# Side-chain substitutions in a nanobody against an MmcQ/YjbR family protein

The target was a bacterial MmcQ/YjbR family DNA-binding protein.

Target sequence: MRYTWIDDYLLQKRAVTKDLKKEWNWIRYQIGGKMFAAICLDQNDRPYYINLKLEPAEGEFLRSQYPDIIPGYYSDKAHWNSVNPDGEVPDELLMDLLDKSYHLVLAGFGKKKQREILGITCCGTECATKVWLATKDPNLSQETFDSSIQERMKRLPGSSFKM

Starting nanobody, numbered sequentially along the chain: QVQLVESGGGLVQPGGSLRLSCAASGFTFKDYRMNWVRQPPGKGLEWVSGINPFPVVTTYADSVEGRFTIIRDNDKKMVYLQMTSLKTEDTAVYYCARERFDRSNPGSLYLDVEGQGTQVTVSS

Predicted starting complex, target first:
């Protein structure tokens, strides 16, 4: 497989778990118990697809631009996409698509569940910002995390929130 | 109406061979991953083998790998299980199962067991 970095990259994301689905021989990467990416292996343990989830319109556009991206193998073809593991999709693009898949699946949970999955404590209007920051830097401590939120709130357009 | 009809079971001595067949109807067969599962006496269902619709990829439980071969024929809507080097522990009712994906989590196994199964008995 061309993308030898993919396992380390996905496992560095906050709250990601990995398992092997033996019945399919798929390496699954999950957030909150739901798959956001998979490396599909054949009977010789060779990758034949990398599966990931995208918004349908974005997936359709990317498939029109890259022959190596096709509608998702054995998945909801509106949202799921299969990437050729030996193809010409640039590494930076694939990283971006994997990031998008992670966020899309995480966003499918209710907001309280998202915080529970990510191990975040927060109250009020700053929760959305904390969740977003946690997904961008999985190693943020709670203290560093709170400092980053203060800087980000200073950059919000000219309105203040009332609690 | 979805139908899966298993056949080809029987009584065979250890080391023997059998070929199970599964006739499918009522759905677009070529789009579905198909599986064999078995129920040994007094036990729950146990996954045996699966075959992808495309590309054709076969998978096997450790206990049967190297001895069993799963085959599909999309034109005839048939799934087969060629069993060789049979052991007494292979004694079970064998079911053909259509696999469906969970739209919210396609990494989850979800099997439709619709038929009555076929009995395989391996005994000296």
């Amino acid at each position: 497989m061309r993308y030898t970095w993919i396992d380390d990259y996905l496992l560095q994301k906050r709250a990601v778990t990995k398992d092997l689905k033996k019945e399919w021989n798929w390496i699954r990467y999950q957030i909150g118990g739901k798959m956001f990416a998979a490396i599909c292996l054949d009977q010789n343990d060779r990758p034949y697809y990398i599966n990931l989830k995208l918004e349908p319109a974005e997936g359709e556009f990317l498939r029109s631009q890259y022959p190596d991206i096709i509608p998702g193998y054995y998945s909801d073809k509106a949202h799921w996409n299969s990437v050729n593991p030996d193809g010409e999709v640039p590494d930076e693009l694939l990283m971006d698509l994997l990031d998008k898949s992670y966020h899309l699946v995480l966003a499918g949970f209710g907001k309280k569940k998202q915080r529970e999955i990510l191990g975040i404590t927060c109250c009020g209007t700053e929760c959305a910002t904390k969740v977003w920051l946690a997904t961008k830097d999985p190693n943020l401590s709670q203290e560093t995390f709170d400092s980053s939120i203060q800087e980000r709130m200073k950059r919000l357009p000219g309105s203040s929130f009332k609690m | 109406q979805v139908q899966l009809v298993e056949s080809g079971g029987g009584l065979v001595q250890p080391g023997g061979s059998l070929r199970l067949s599964c006739a499918a109807s009522g759905f677009t067969f070529k789009d579905y991953r198909m599986n064999w599962v078995r129920q040994p006496p007094g036990k729950g269902l146990e996954w045996v083998s699966g075959i992808n619709p495309f590309p054709v990829v076969t998978t096997y439980a450790d206990s049967v790998e190297g001895r069993f071969t799963i085959i599909r024929d999309n034109d005839k809507k048939m799934v087969y299980l060629q069993m060789t080097s049979l052991k007494t522990e292979d004694t079970a009712v064998y079911y053909c199962a259509r696999e469906r994906f969970d739209r919210s989590n396609p990494g989850s196994l979800y099997l439709d067991v619709e038929g009555q199964g076929t009995q395989v008995t391996v005994s000296s």

All structures and effects on binding described here were predicted by computation, and none was measured in a laboratory.

## Variant 1: Arg103→Ile

With Arg103→Ile, the nanobody ranked higher than the starting design and became the incumbent. The start could not be placed reliably on the target, whereas the variant settled with Ile103 against target Met35 and Trp80. These nonpolar side chains probably suited a compact hydrocarbon better than a long, charged arginine, which is costly to remove from water.

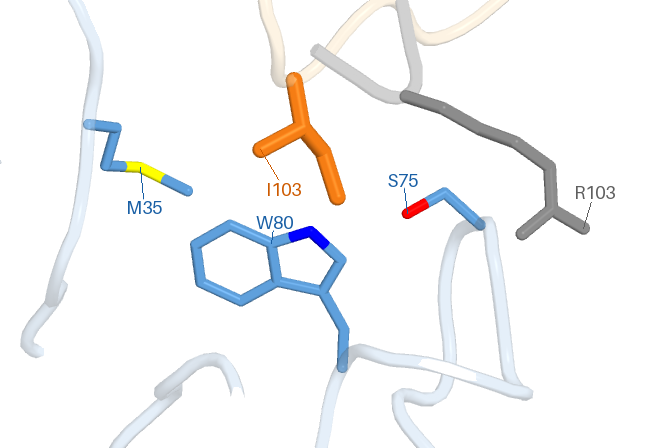
Arg103→Ile, with the old binder laid onto the new pose, the old side chain in gray, the new in orange, and target Met35, Ser75 and Trp80 in blue. In every panel, a dashed line is a polar contact in that particular model; the text counts only contacts that most of the models share.

## Variant 2: Asn52→Ile

Asn52→Ile ranked about level with the incumbent and was not kept. Asn52 had hydrogen-bonded to the backbone of target Trp24, while isoleucine only grazed target Tyr48. Binder Phe101 also lost its packing against target Trp24 and Trp26. The contacts did not explain why these losses cost so little.

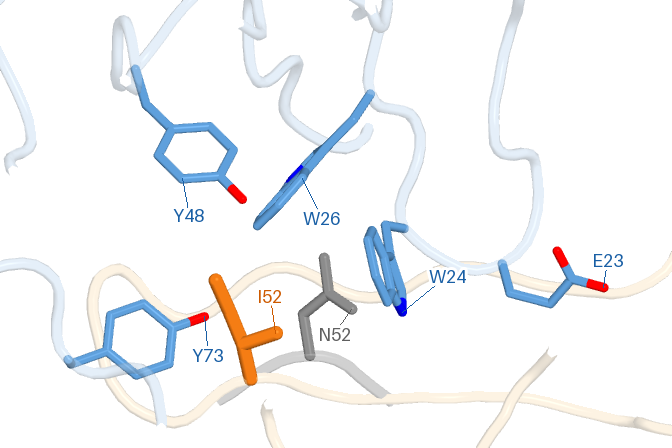
Asn52→Ile beside target Trp24, Trp26 and Tyr48.

## Variant 3: Glu99→Ile/Phe101→Arg

The pair Glu99→Ile/Phe101→Arg ranked far lower than the incumbent, and its position on the target became uncertain. Glu99 had formed a hydrogen bond with target Trp24, and Phe101 had rested against target Trp24, Trp26 and Ser75. Removing a hydrogen-bond acceptor or replacing a ring with a charged group could each have been responsible.

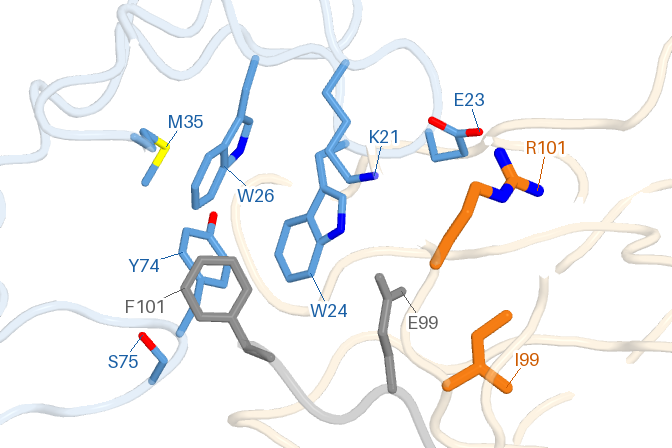
Glu99→Ile/Phe101→Arg laid onto the incumbent's pose, with target Trp24, Trp26, Tyr74 and Ser75.

## Variant 4: Arg100→Leu

Arg100→Leu ranked far lower and left no dependable model of the complex. Arg100 had made no consistent contact with the target, so the interface offered no direct explanation. The arginine may have supported the shape of the nanobody's long third binding loop, which carried Phe101 and Ile103.

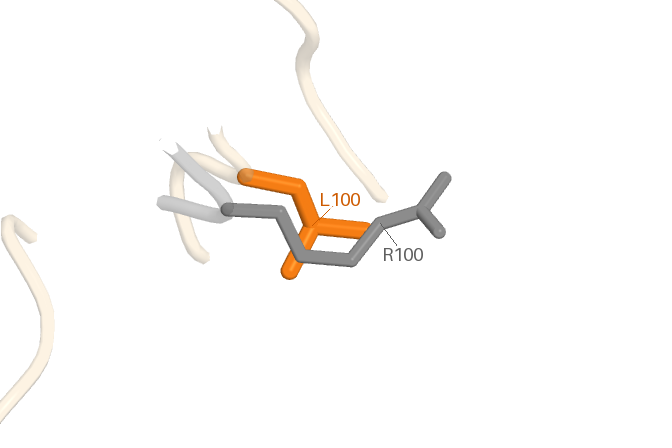
Arg100→Leu, with no target residue near enough to be drawn.

## Variant 5: Thr58→Ala/Phe101→Leu

The ranking was essentially unchanged by Thr58→Ala/Phe101→Leu, so the incumbent stayed. Thr58 had brushed target Gln43, and Ala58 hydrogen-bonded to it through the binder backbone. Leu101 kept phenylalanine's contacts with target Trp24, Trp26 and Ser75 and added Tyr74. This suggested that position 101 needed hydrophobic bulk more than a ring, although the two substitutions could have offset each other.

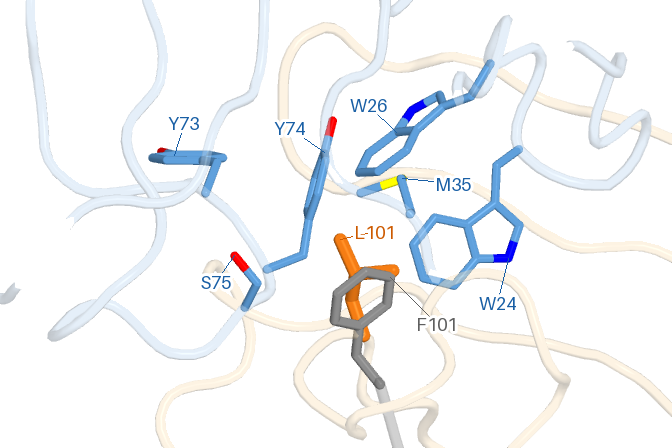
Phe101→Leu among target Trp24, Trp26, Tyr74 and Ser75.

## Variant 6: Glu99→Val/Pro106→Trp

Combining Glu99→Val/Pro106→Trp gave a variant that ranked far lower and had no clear placement. Valine could not reproduce the side-chain hydrogen bond from Glu99 to target Trp24. Pro106 had lain against target Lys34 while its backbone bonded to target Arg28, and exchanging its rigid ring for a bulky indole may have reshaped the loop. The two effects could not be separated.

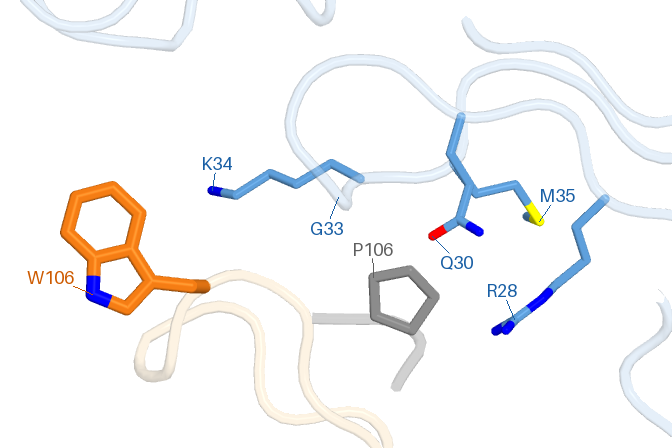
Pro106→Trp laid onto the incumbent's pose, near target Arg28, Lys34 and Met35.

## Variant 7: Ser104→Arg

Ser104→Arg ranked lower than the incumbent. Serine had lightly touched target Lys34, but arginine found no lasting partner. Binder Asn52 gained a hydrogen bond and packing with target Tyr74, and binder Pro106 met target Trp80. However, binder Phe101 and Ile103 lost their packing on target Trp26 and Trp80, respectively. A long, positive side chain near a target lysine plausibly unsettled the loop.

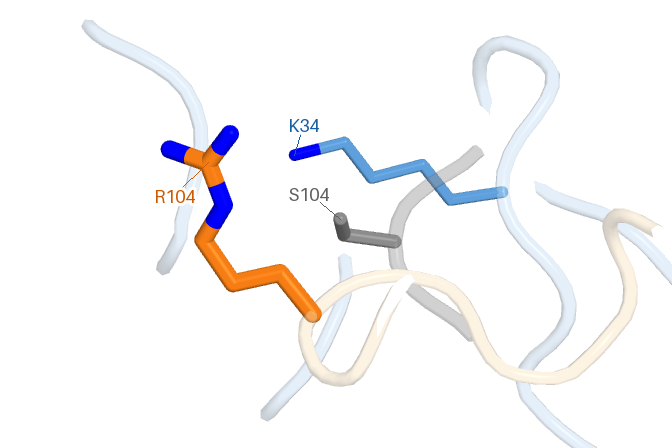
Ser104→Arg next to target Lys34.

## Variant 8: Arg33→Met

A lower rank followed Arg33→Met. Arg33 had packed against target Glu23 and Trp24 and hydrogen-bonded to the Glu23 backbone. Methionine kept Trp24 and reached target Tyr74, but gave up Glu23. Elsewhere, binder Leu109 gained contact with target Trp24, while binder Phe101 lost target Trp26. Nonpolar packing apparently could not replace a positively charged hydrogen-bond donor beside this acidic residue.

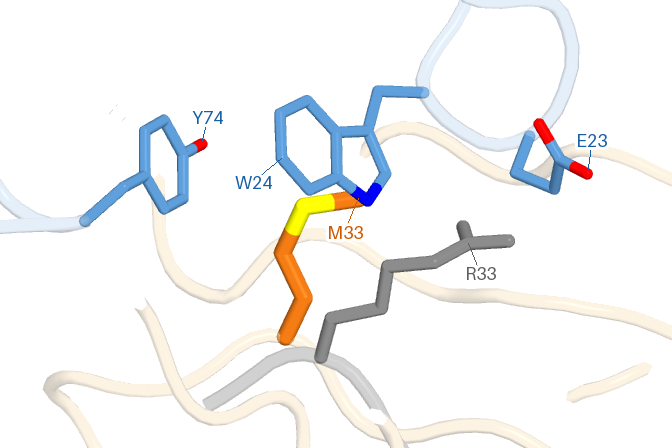
Arg33→Met with target Glu23, Trp24 and Tyr74.

## Variant 9: Val57→His

The Val57→His variant ranked lower. Valine had sat against target Asp42, whereas histidine leaned on target Asn25, and binder Phe54 picked up packing with target Tyr48. The small, branched valine may have fitted this spot better than a larger, polar ring, though the contacts alone did not settle the question.

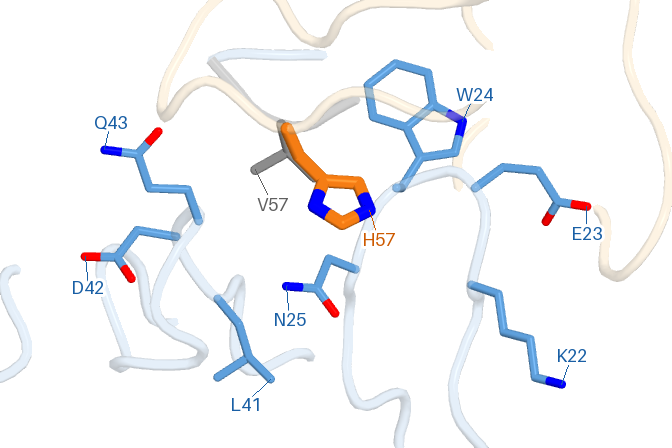
Val57→His near target Asn25, Leu41, Asp42 and Gln43.

## Variant 10: Asn52→Tyr/Phe54→Trp

Asn52→Tyr/Phe54→Trp ranked far lower, with no trustworthy arrangement of the two proteins. In the incumbent, Asn52 bonded to the backbone of target Trp24 and Phe54 lay against target Tyr73. Both replacements were larger, so crowding was a reasonable suspect. Loss of the hydrogen bond seemed insufficient, because Ile52 had lost it without a clear penalty.

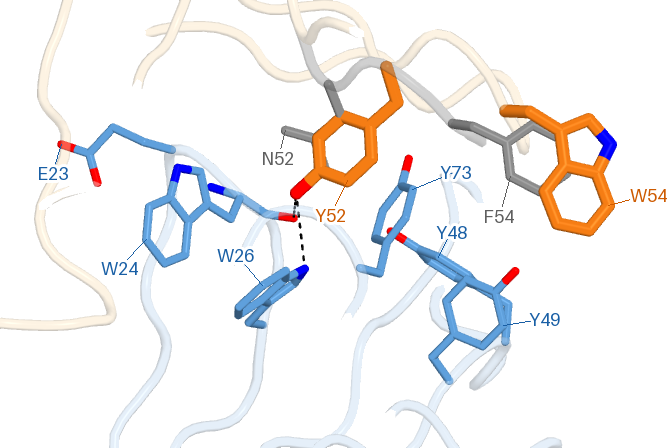
Asn52→Tyr/Phe54→Trp with target Trp24, Tyr48, Tyr49 and Tyr73.

## Variant 11: Arg33→Ile/Ser104→Asp

Together, Arg33→Ile/Ser104→Asp ranked lower, and the modelled complex was too uncertain to interpret. Arg33 had engaged target Glu23 and Trp24, while Ser104 had only skimmed target Lys34. Like methionine, isoleucine lacked arginine's charge and hydrogen-bonding groups, which might account for the decline. The pair did not reveal what aspartate did by itself.

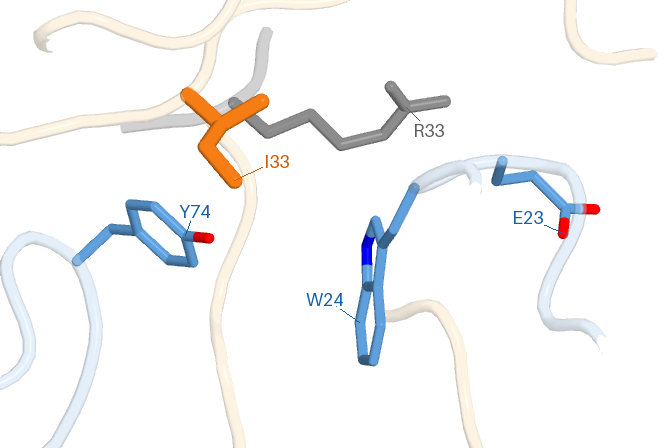
Arg33→Ile beside target Glu23, Trp24 and Tyr74.

## Variant 12: Val56→Thr

With Val56→Thr, the design ranked far lower and no longer had a well-defined place on the target. Val56 had made only glancing contact with target Gln43, too little to explain the drop. Threonine is nearly valine's shape but trades a methyl for a hydroxyl, so the nanobody's local structure may have depended on a nonpolar group here.

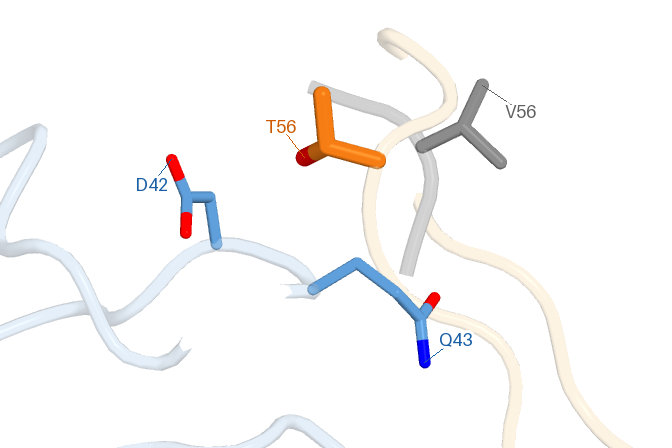
Val56→Thr laid onto the incumbent's pose, with target Asp42 and Gln43.

## Variant 13: Glu99→Ile

On its own, Glu99→Ile ranked far lower and yielded no reliable complex. This substitution was therefore enough to cause a fall like that of variant 3, without Arg101. The likely reason was that glutamate accepted a hydrogen bond from target Trp24, which a hydrocarbon side chain cannot do.

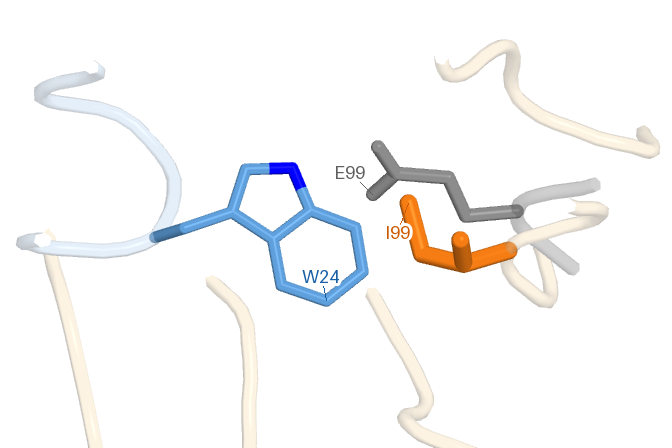
Glu99→Ile next to target Trp24.

## Variant 14: Phe54→Leu/Glu99→Thr

Phe54→Leu/Glu99→Thr ranked far lower than the incumbent, and its binding geometry was unresolved. The substitutions removed the ring that had met target Tyr73 and the carboxylate that had bonded to target Trp24. Threonine can form hydrogen bonds but is shorter than glutamate and uncharged. The result fitted a need for glutamate at position 99, although Leu54 may have contributed.

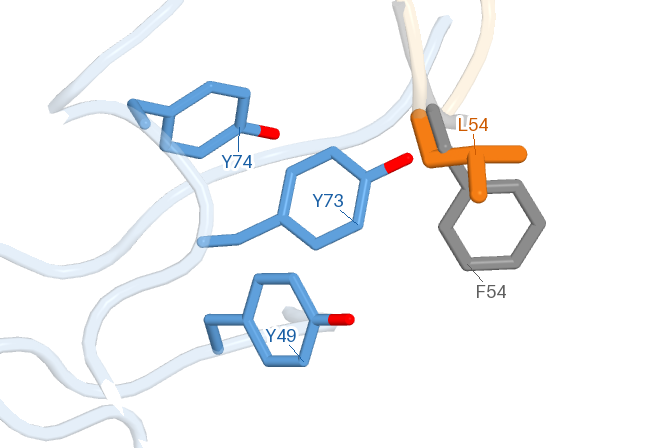
Phe54→Leu laid onto the incumbent's pose, near target Tyr49, Tyr73 and Tyr74.

## Variant 15: Ser104→Asp/Ser108→Gly

Ser104→Asp/Ser108→Gly ranked far higher and became the incumbent, with Ile103 retained. Where serine had scarcely reached target Lys34, Asp104 formed a salt bridge with target Lys53 and both hydrogen-bonded to and packed against target Trp80. It also lay near target Asp76, a potentially repulsive neighbor. Ser108 had lacked a stable target contact, and Gly108 just grazed target Lys21.

Other loop residues gained contacts too. Binder Phe101 formed a backbone-to-backbone hydrogen bond with target Ser75, binder Ile103 reached target Tyr74, and binder Leu109 met target Trp24. Aspartate may have anchored the loop while glycine's flexibility let it settle. Neither could take sole credit, especially as Asp104 had also appeared in the lower-ranked variant 11.

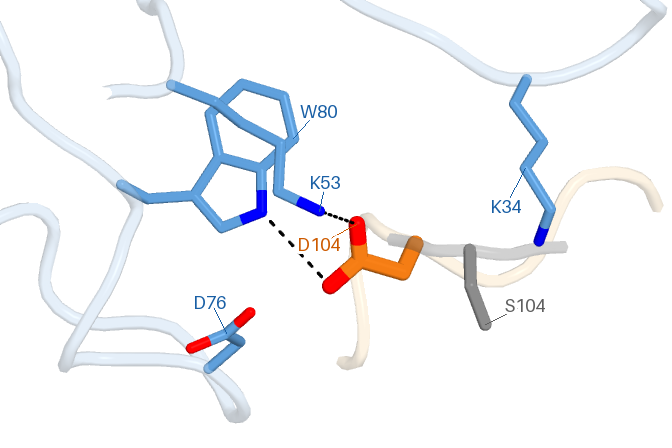
Ser104→Asp among target Lys34, Lys53, Asp76 and Trp80.

## Variant 16: Arg33→Tyr/Asn105→Tyr

Against the new incumbent, Arg33→Tyr/Asn105→Tyr ranked far lower. Tyr33 preserved arginine's hydrogen bond to the backbone of target Glu23 and its packing on target Trp24. Asn105 had brushed target Arg28, whereas Tyr105 hydrogen-bonded to and rested on target Lys34. Binder Leu109 lost contact with target Trp24. These changes hardly explained so large a fall, though the missing charge at position 33 or the added bulk may have mattered.

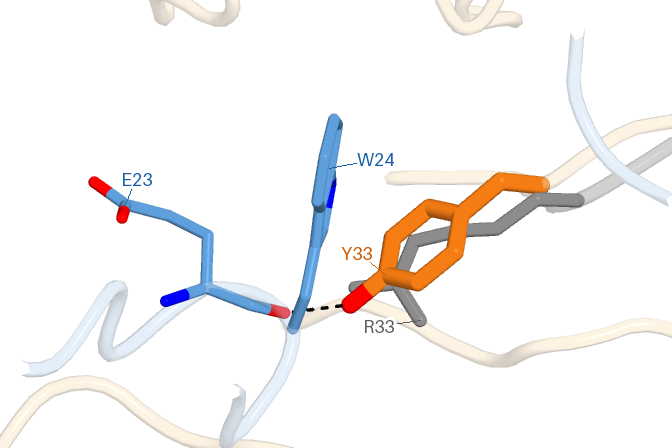
Arg33→Tyr with target Glu23 and Trp24.

## The final design and what the predictions favored

The best design was variant 15, carrying Arg103→Ile/Ser104→Asp/Ser108→Gly. It ranked far higher than the start, and its interface was predicted with moderate confidence.

Final sequence: QVQLVESGGGLVQPGGSLRLSCAASGFTFKDYRMNWVRQPPGKGLEWVSGINPFPVVTTYADSVEGRFTIIRDNDKKMVYLQMTSLKTEDTAVYYCARERFDIDNPGGLYLDVEGQGTQVTVSS

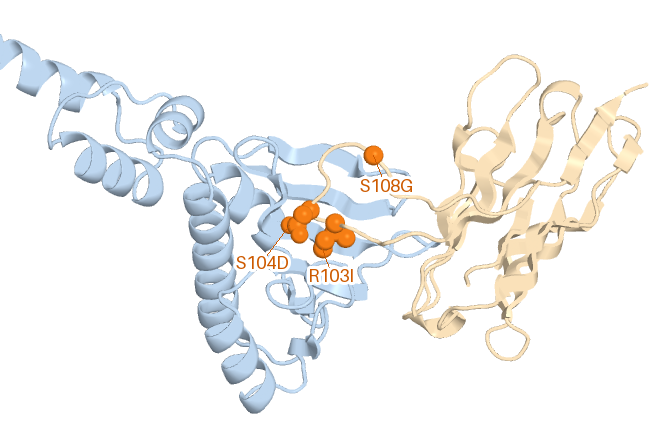
The whole final complex, with the target in pale blue, the binder in pale orange, and side chains that differ from the start as orange spheres.

The predictions favored a binder that covered the target's Trp24, Trp26, Met35, Tyr74 and Trp80 with hydrophobic side chains. Binder Ile103 and Phe101 did most of this, helped by Leu109, and leucine appeared tolerable at 101 in a paired variant.

Around that patch, the favored polar groups were binder Glu99 for target Trp24, binder Arg33 for the backbone of target Glu23, and binder Asp104, accompanied by Gly108, for target Lys53 and Trp80. Binder Asp62 and Glu65 also formed modelled salt bridges with target Lys22, but were never varied.

For predicted binding, the changes to avoid were arginine at binder position 103 or 104, histidine at 57, larger aromatics at 52 and 54 together, and replacement of Glu99 or Arg33. The predictions also favored keeping binder Val56 and Arg100, even though their side chains had little direct contact with the target.